# Fitting a nanobody to an ABM domain-containing protein

A surface that mixes nonpolar and charged side chains poses a problem: a binder must cover the former without leaving the latter stripped of water. One such site, built from helices, a loop and a strand, lies on an ABM domain-containing protein from Helotiales.

Target sequence: MRLRRFALWWCIHLIAIIFPKEGKADRVAELLDEISTHIKATEPGTLKYEIKKEVNKKTGAVEIIMFESYKDRTAIAAHGSSEEFKAFGKKLKDEDLIAKPMELKFLKHVGGFSSRL

Starting nanobody: QVQLVESGGGLVQAGGSLRLSCAASGFNFFMLSIAWFRRAPGKEREFVAAISLFSGSTFYTDSVKGRFTISRDHAKNTVSLQMNSLRPEDTAVYYCATKDYLEGKYYWGQGTRVTVSA

Predicted starting complex, target first:
Amino acid sequence: MRLRRFALWWCIHLIAIIFPKEGKADRVAELLDEISTHIKATEPGTLKYEIKKEVNKKTGAVEIIMFESYKDRTAIAAHGSSEEFKAFGKKLKDEDLIAKPMELKFLKHVGGFSSRL
Amino acid sequence: QVQLVESGGGLVQAGGSLRLSCAASGFNFFMLSIAWFRRAPGKEREFVAAISLFSGSTFYTDSVKGRFTISRDHAKNTVSLQMNSLRPEDTAVYYCATKDYLEGKYYWGQGTRVTVSA
């Protein structure tokens, strides 16, 4: 199914900024990558779920930045309430992986292009 | 509608303990944590502690680590701050708060006063 230009303006785009403890960023990224396979297979309303790690710090705690897009608020709710996402949350606590609470930034599409790839 | 109501403040001697409670209701999905902030006379609000509503992870400012414990009781819809080994510099009005990330704004309770006497 092809998304219309008008529908793109109604999608919800966000960035989640995750703050792993020093030395834990690779573990957090691994956990996110594990659930991303399930999300792709089972959450059709999750349109984008990209995991990127900060590379311009040489020492200290690096940030993980999630680039996410959802069809609508129902899709966000489905993702946030999924058993896989809850299990991820439990592992963050049990393994003491996070230095401070994540931040979200909700974004509006205003122009440009997404990808030639 | 988000509602946050603090309780448990009072007067206590240095070295003593208090337990603050935040009755919290009306949360939407875009509110990820509940935090305690405090405001001492003549100063700006400062972060004290937070608990993630997603993971249950807890976070503390350095000056309270080892003395304060934040916890959540799902059955009572409350978040508590156990404050041990209190010091006069902990004297402040304590607020519980949450940020609605969709609206980009904080919701605050009315505050509860804690006074720690020397």

All structures and binding effects described here were computed, not measured. Numbering is sequential along each chain and follows no antibody scheme. Each candidate was made from, and compared with, the best design so far, called the reference.

## F30Y and Y101D

Binder F30 lay against target I76 and F106, while binder Y101 touched target E103, L104 and F106 and hydrogen-bonded to the M102 backbone. Together, F30Y and Y101D shifted predicted binding unfavorably. Y30 kept only target F106, and D101 only L104, suggesting a cost from lost packing and hydrogen bonding.

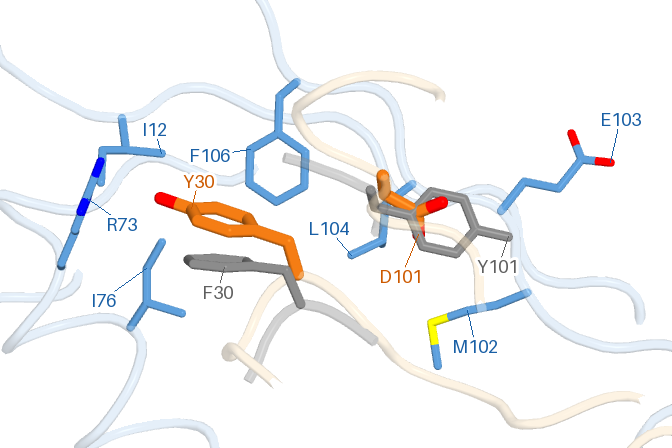
F30Y and Y101D near target I76, L104 and F106, with old side chains gray, new ones orange and target residues blue. Here and below, any dashes link polar atoms that lie close in one sampled model; the description keeps to bonds found in a majority of the models.

## F29L

In CDR1, binder F29 touched target I76 and G80. Predicted binding by the F29L variant surpassed that of the reference, and the mutation was kept. Leucine met target A77 instead, perhaps fitting the helix more easily than a rigid ring.

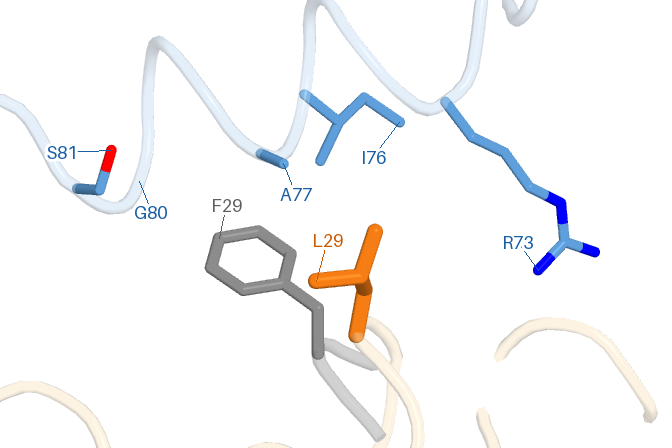
F29L beside target I76, A77 and G80.

## L32S and Y101S

Binder L32 covered target M102 and L104, and binder Y101 touched E103 and L104. With L32S and Y101S swapped in, the nanobody ended up a far weaker predicted binder. No reliable pose emerged; the serines were probably too small and polar to cover this patch.

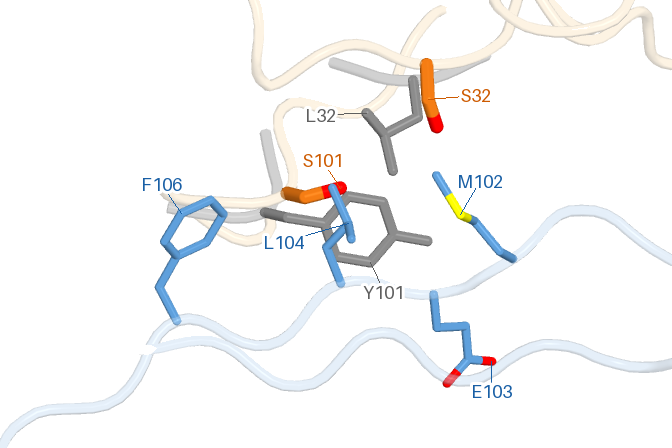
L32S and Y101S near target M102, E103 and L104.

## S55N and F59T

In CDR2, binder S55 touched target G89, and binder F59 lay along the target loop from I98 to P101. Introducing S55N and F59T shifted predicted binding sharply for the worse. The binder's placement became uncertain, possibly because threonine could not replace the ring's broad face.

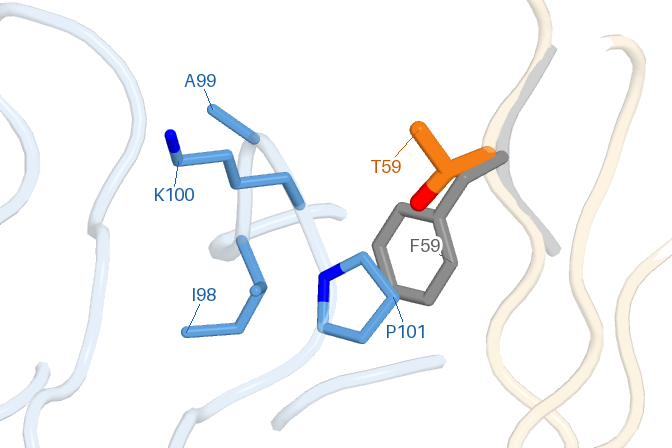
F59T, overlaid on the earlier pose, beside target I98 to P101.

## S33V, S55Y and Y101F

Binder S33 grazed target P101, S55 met target G89, and Y101 rested on target E103 and L104. Modelled binding by the S33V, S55Y and Y101F variant trailed far behind the reference. It had no dependable pose; crowding at either serine site or loss of the Y101 hydroxyl could have contributed.

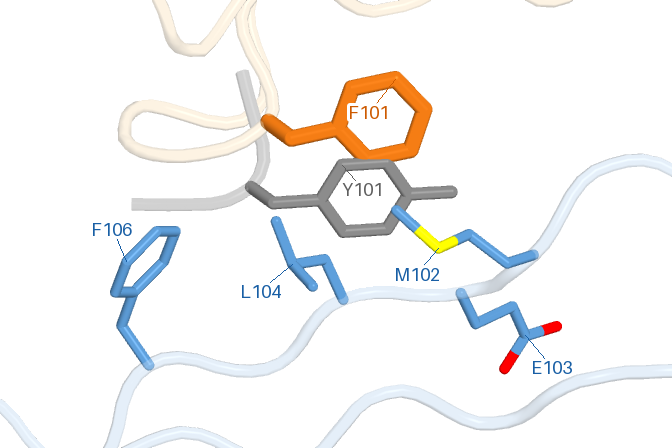
Y101F near target E103, L104 and F106.

## S52D

Binder S52, in CDR2, had no steady target contact. Swapping in S52D produced a much weaker predicted binder. The complex could not be modelled with confidence, and the serine's contacts offered no explanation.

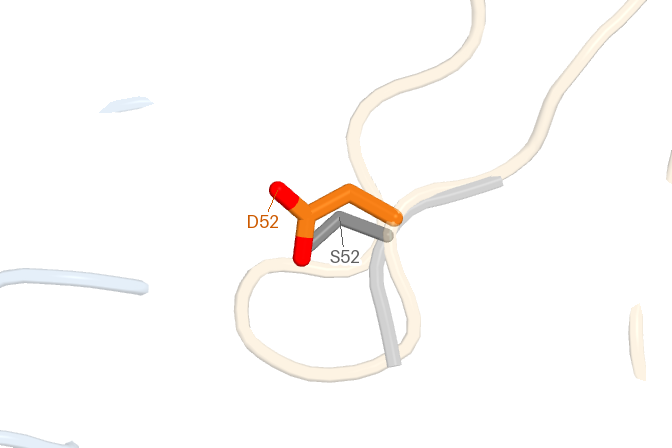
S52D, with no target residue near enough to draw.

## F54W and G56Y

Binder F54 nestled among target F85, F88, G89 and M102, while binder G56 brushed K93. Placed in the reference, F54W and G56Y greatly worsened computed binding. No clear pose remained, plausibly because the added bulk did not fit against the helix.

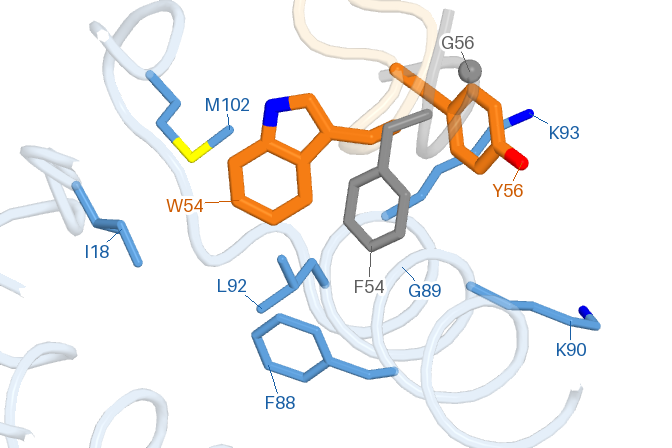
F54W and G56Y near target F88, G89, K93 and M102.

## S57M, L102F and Y106D

Binder S57 skimmed target L92 and K93; in CDR3, L102 touched target F106, and Y106 had no steady partner. Predicted binding with S57M, L102F and Y106D exceeded that of the reference, and all were carried forward. M57 packed against target L92, K93, D96 and I98, F102 retained target F106, and D106 stayed unengaged. Methionine's flexible, nonpolar reach was a plausible cause, though its effect was not isolated.

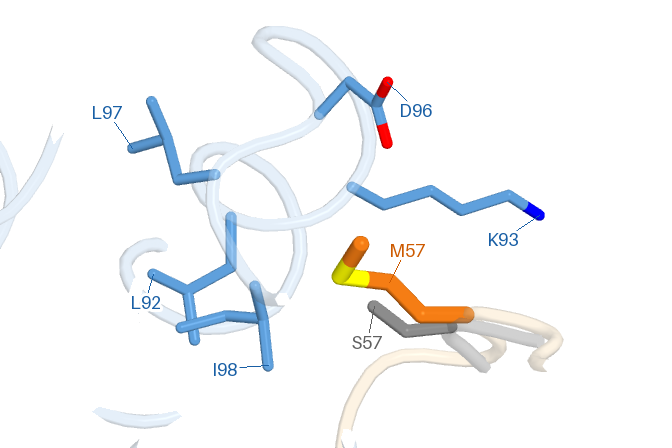
S57M among target L92, K93, D96 and I98.

## S33A

Binder S33, in CDR1, made only glancing contact with target P101. With S33A, the nanobody became a weaker predicted binder. Alanine had no steady target contact; the missing hydroxyl may have supported the binder's local shape.

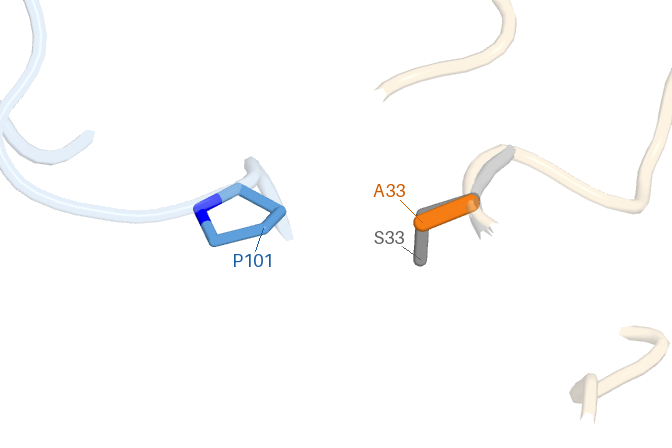
S33A beside target P101.

## F30I, F59M and F102I

Binder F30 touched target I76 and F106, F59 lined the target's I98 to P101 loop, and F102 also met target F106. Introducing F30I, F59M and F102I caused a large unfavorable shift in predicted binding. The pose was unresolved, suggesting that at least one flat ring mattered beyond being nonpolar.

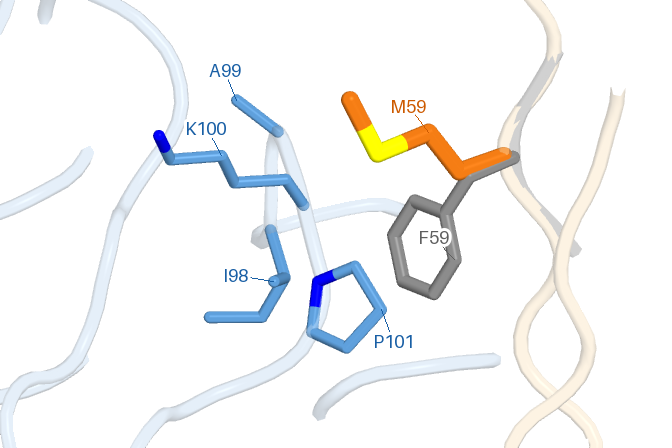
F59M, overlaid on the earlier pose, along target I98 to P101.

## G56D and F102L

Binder G56 lightly touched target K93, and binder F102 rested on target F106. Computed binding by the G56D and F102L variant fell short of the reference. Both contacts persisted, but binder F54 lost target F88 and binder M57 lost D96, hinting at a disturbed CDR2.

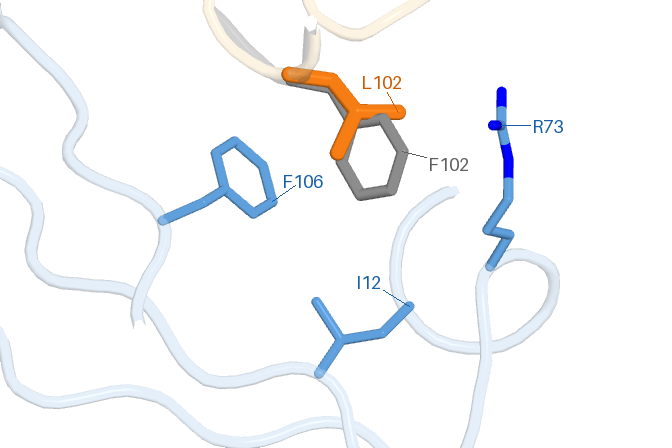
F102L near target I12, R73 and F106.

## S33W and M57F

Binder S33 grazed target P101, while binder M57 spanned L92, K93, D96 and I98. Substituting S33W and M57F left a far weaker predicted binder. It found no convincing placement, perhaps because one or both rings lacked room.

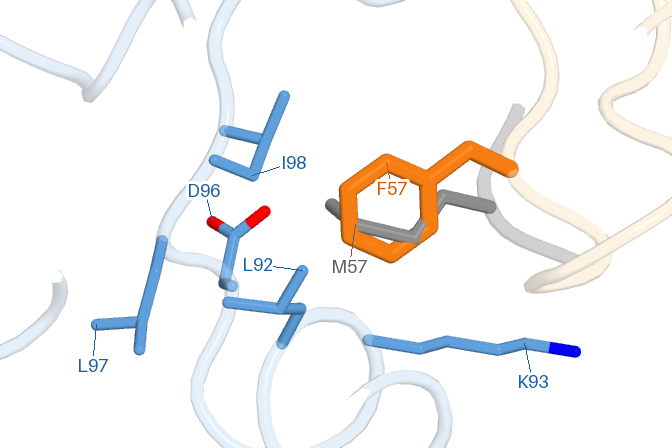
M57F near target L92, K93, D96 and I98.

## S52D, G56D and M57S

Binder S52 lacked a steady partner, G56 brushed target K93, and M57 bridged the target's helix and loop. Together, S52D, G56D and M57S moved predicted binding steeply downward. D52 grazed target I98 and P101, D56 packed against K93, and binder S33 settled onto P101. However, S57 kept only target I98, a loss that may have outweighed those gains.

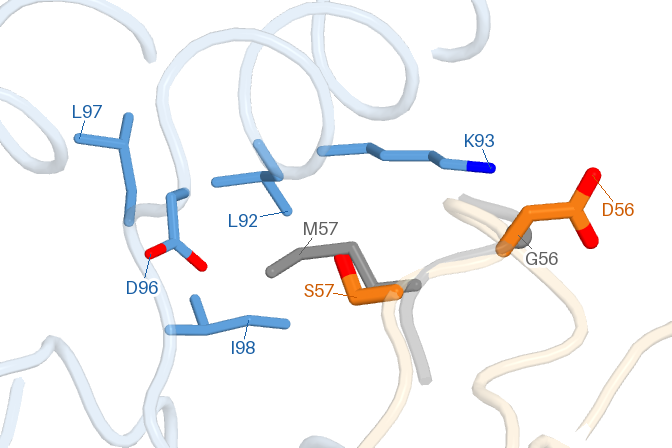
M57S and G56D near target L92, K93 and I98.

## F54I and F102W

Binder F54 contacted target F85, F88, G89 and M102, and binder F102 met target F106. Predicted binding by the F54I and F102W candidate lagged behind the reference. W102 added target I12, but I54 kept only F85, and binder M57 lost D96. Isoleucine probably underfilled the ring's space.

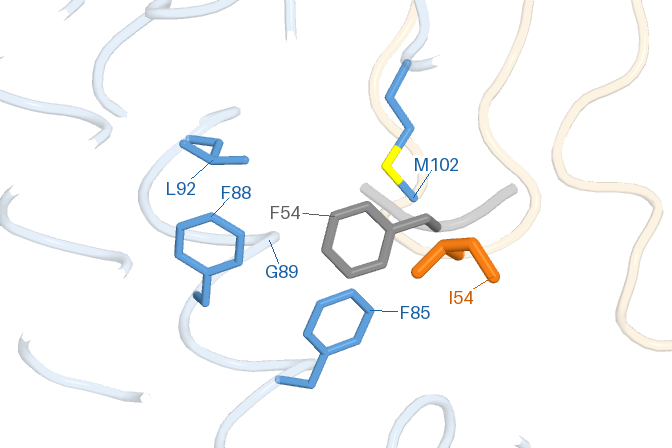
F54I among target F85, F88, G89 and M102.

## S55D, M57N and F102Q

Binder S55 sat against target G89, M57 reached from target L92 to I98, and F102 touched target F106. With S55D, M57N and F102Q, the nanobody was expected to bind far more weakly. No trustworthy pose formed, consistent with the cost of burying polar groups against nonpolar surface.

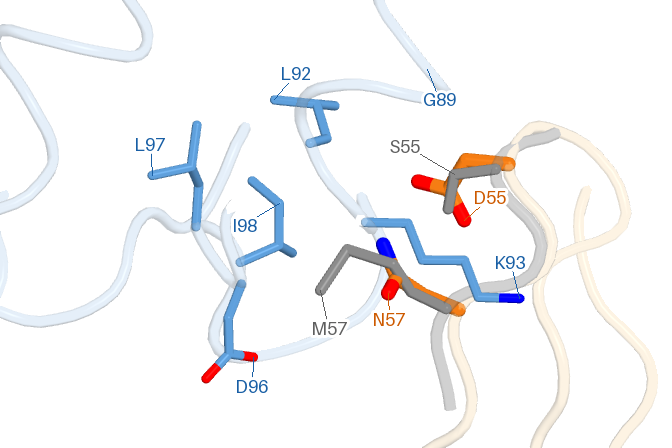
M57N and S55D near target G89, L92 and I98.

## Y101D

Binder Y101 lay across the target strand at E103, L104 and F106. On its own, Y101D shifted predicted binding very unfavorably. Aspartate retained only L104, and probably both uncovered the strand and brought a repelling charge near target E103.

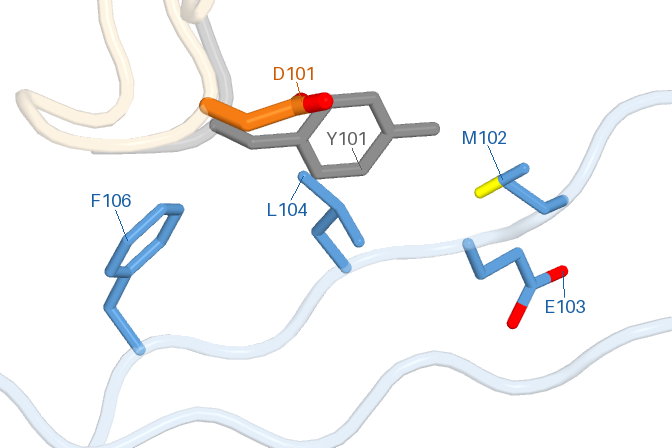
Y101D beside target E103, L104 and F106.

## M57V and F59I

Binder M57 touched target L92, K93, D96 and I98, and binder F59 covered I98 to P101. Modelled binding with M57V and F59I fell far below that of the reference. V57 met target I98, K100 and P101, while I59 kept only K100. Binder S52 gained P101, and binder S55 traded G89 for L92. These branched side chains apparently seated CDR2 less well.

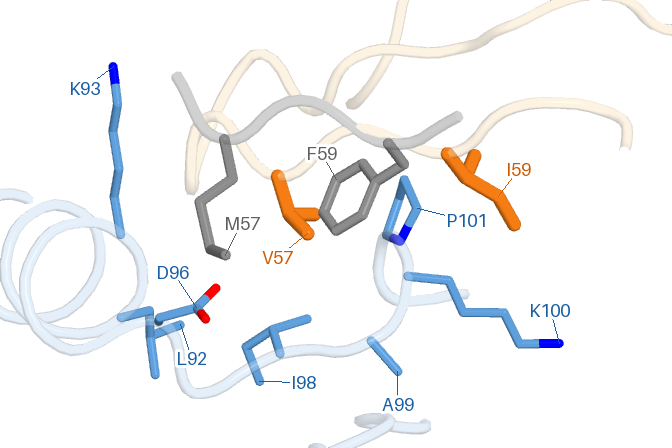
M57V and F59I near target L92, I98, K100 and P101.

## S52D and G104N

Neither binder S52 nor G104, in CDR3, touched the target steadily. Swapping in S52D and G104N gave a stronger predicted binder, which became the reference. Binder D52 and S33 now packed against target P101, N104 remained unengaged, and binder L29 lost target A77. Because S52D had fared badly before, its effect may depend on G104N or the mutations already kept; the contacts did not settle this.

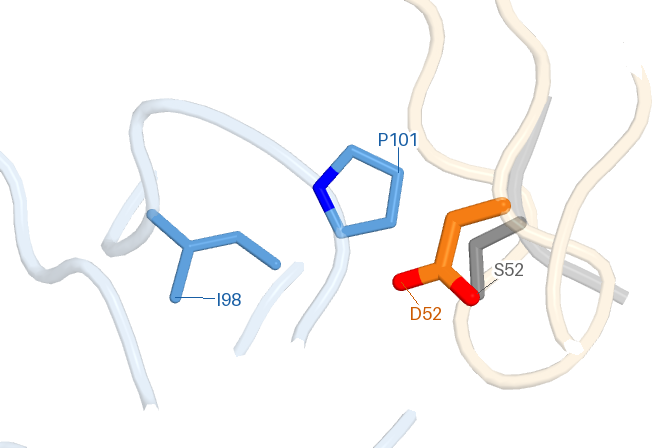
S52D beside target I98 and P101.

## The design with F29L, S52D, S57M, L102F, G104N and Y106D

That candidate was the best overall, with a confidently modelled interface and predicted binding far better than at the start.

Final sequence: QVQLVESGGGLVQAGGSLRLSCAASGFNLFMLSIAWFRRAPGKEREFVAAIDLFSGMTFYTDSVKGRFTISRDHAKNTVSLQMNSLRPEDTAVYYCATKDYFENKDYWGQGTRVTVSA

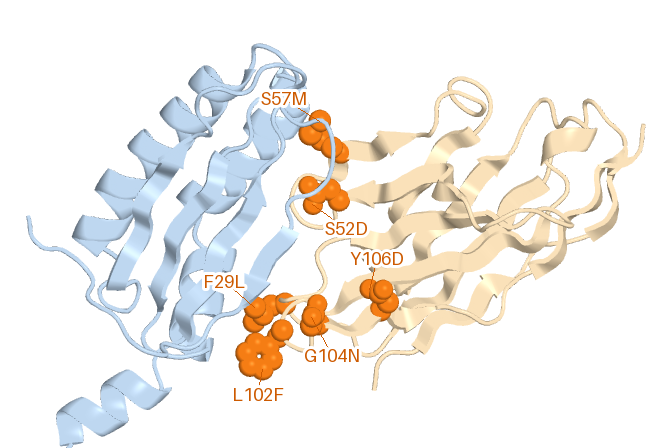
The final complex, with the target pale blue, the binder pale orange and mutated side chains as orange spheres.

The predictions favored broad nonpolar coverage, much of it aromatic: binder F54 against the target helix around F88, F59 along the target's I98 to P101 loop, Y101 across the strand, and F30 and F102 around target F106. Binder L32 added an aliphatic contact with target M102 and L104, while long, unbranched M57 joined helix to loop. Leucine was preferred to phenylalanine at binder position 29, small serines remained at 33 and 55, and aspartate at 52 was favored only in the final combination.

The predictions argued against aspartate at binder position 101 and alanine at 33. Less certainly, since the mutations came in groups, they disfavored resizing F54, shortening M57, removing the F59 ring, or adding bulk at 33, 55 and 56.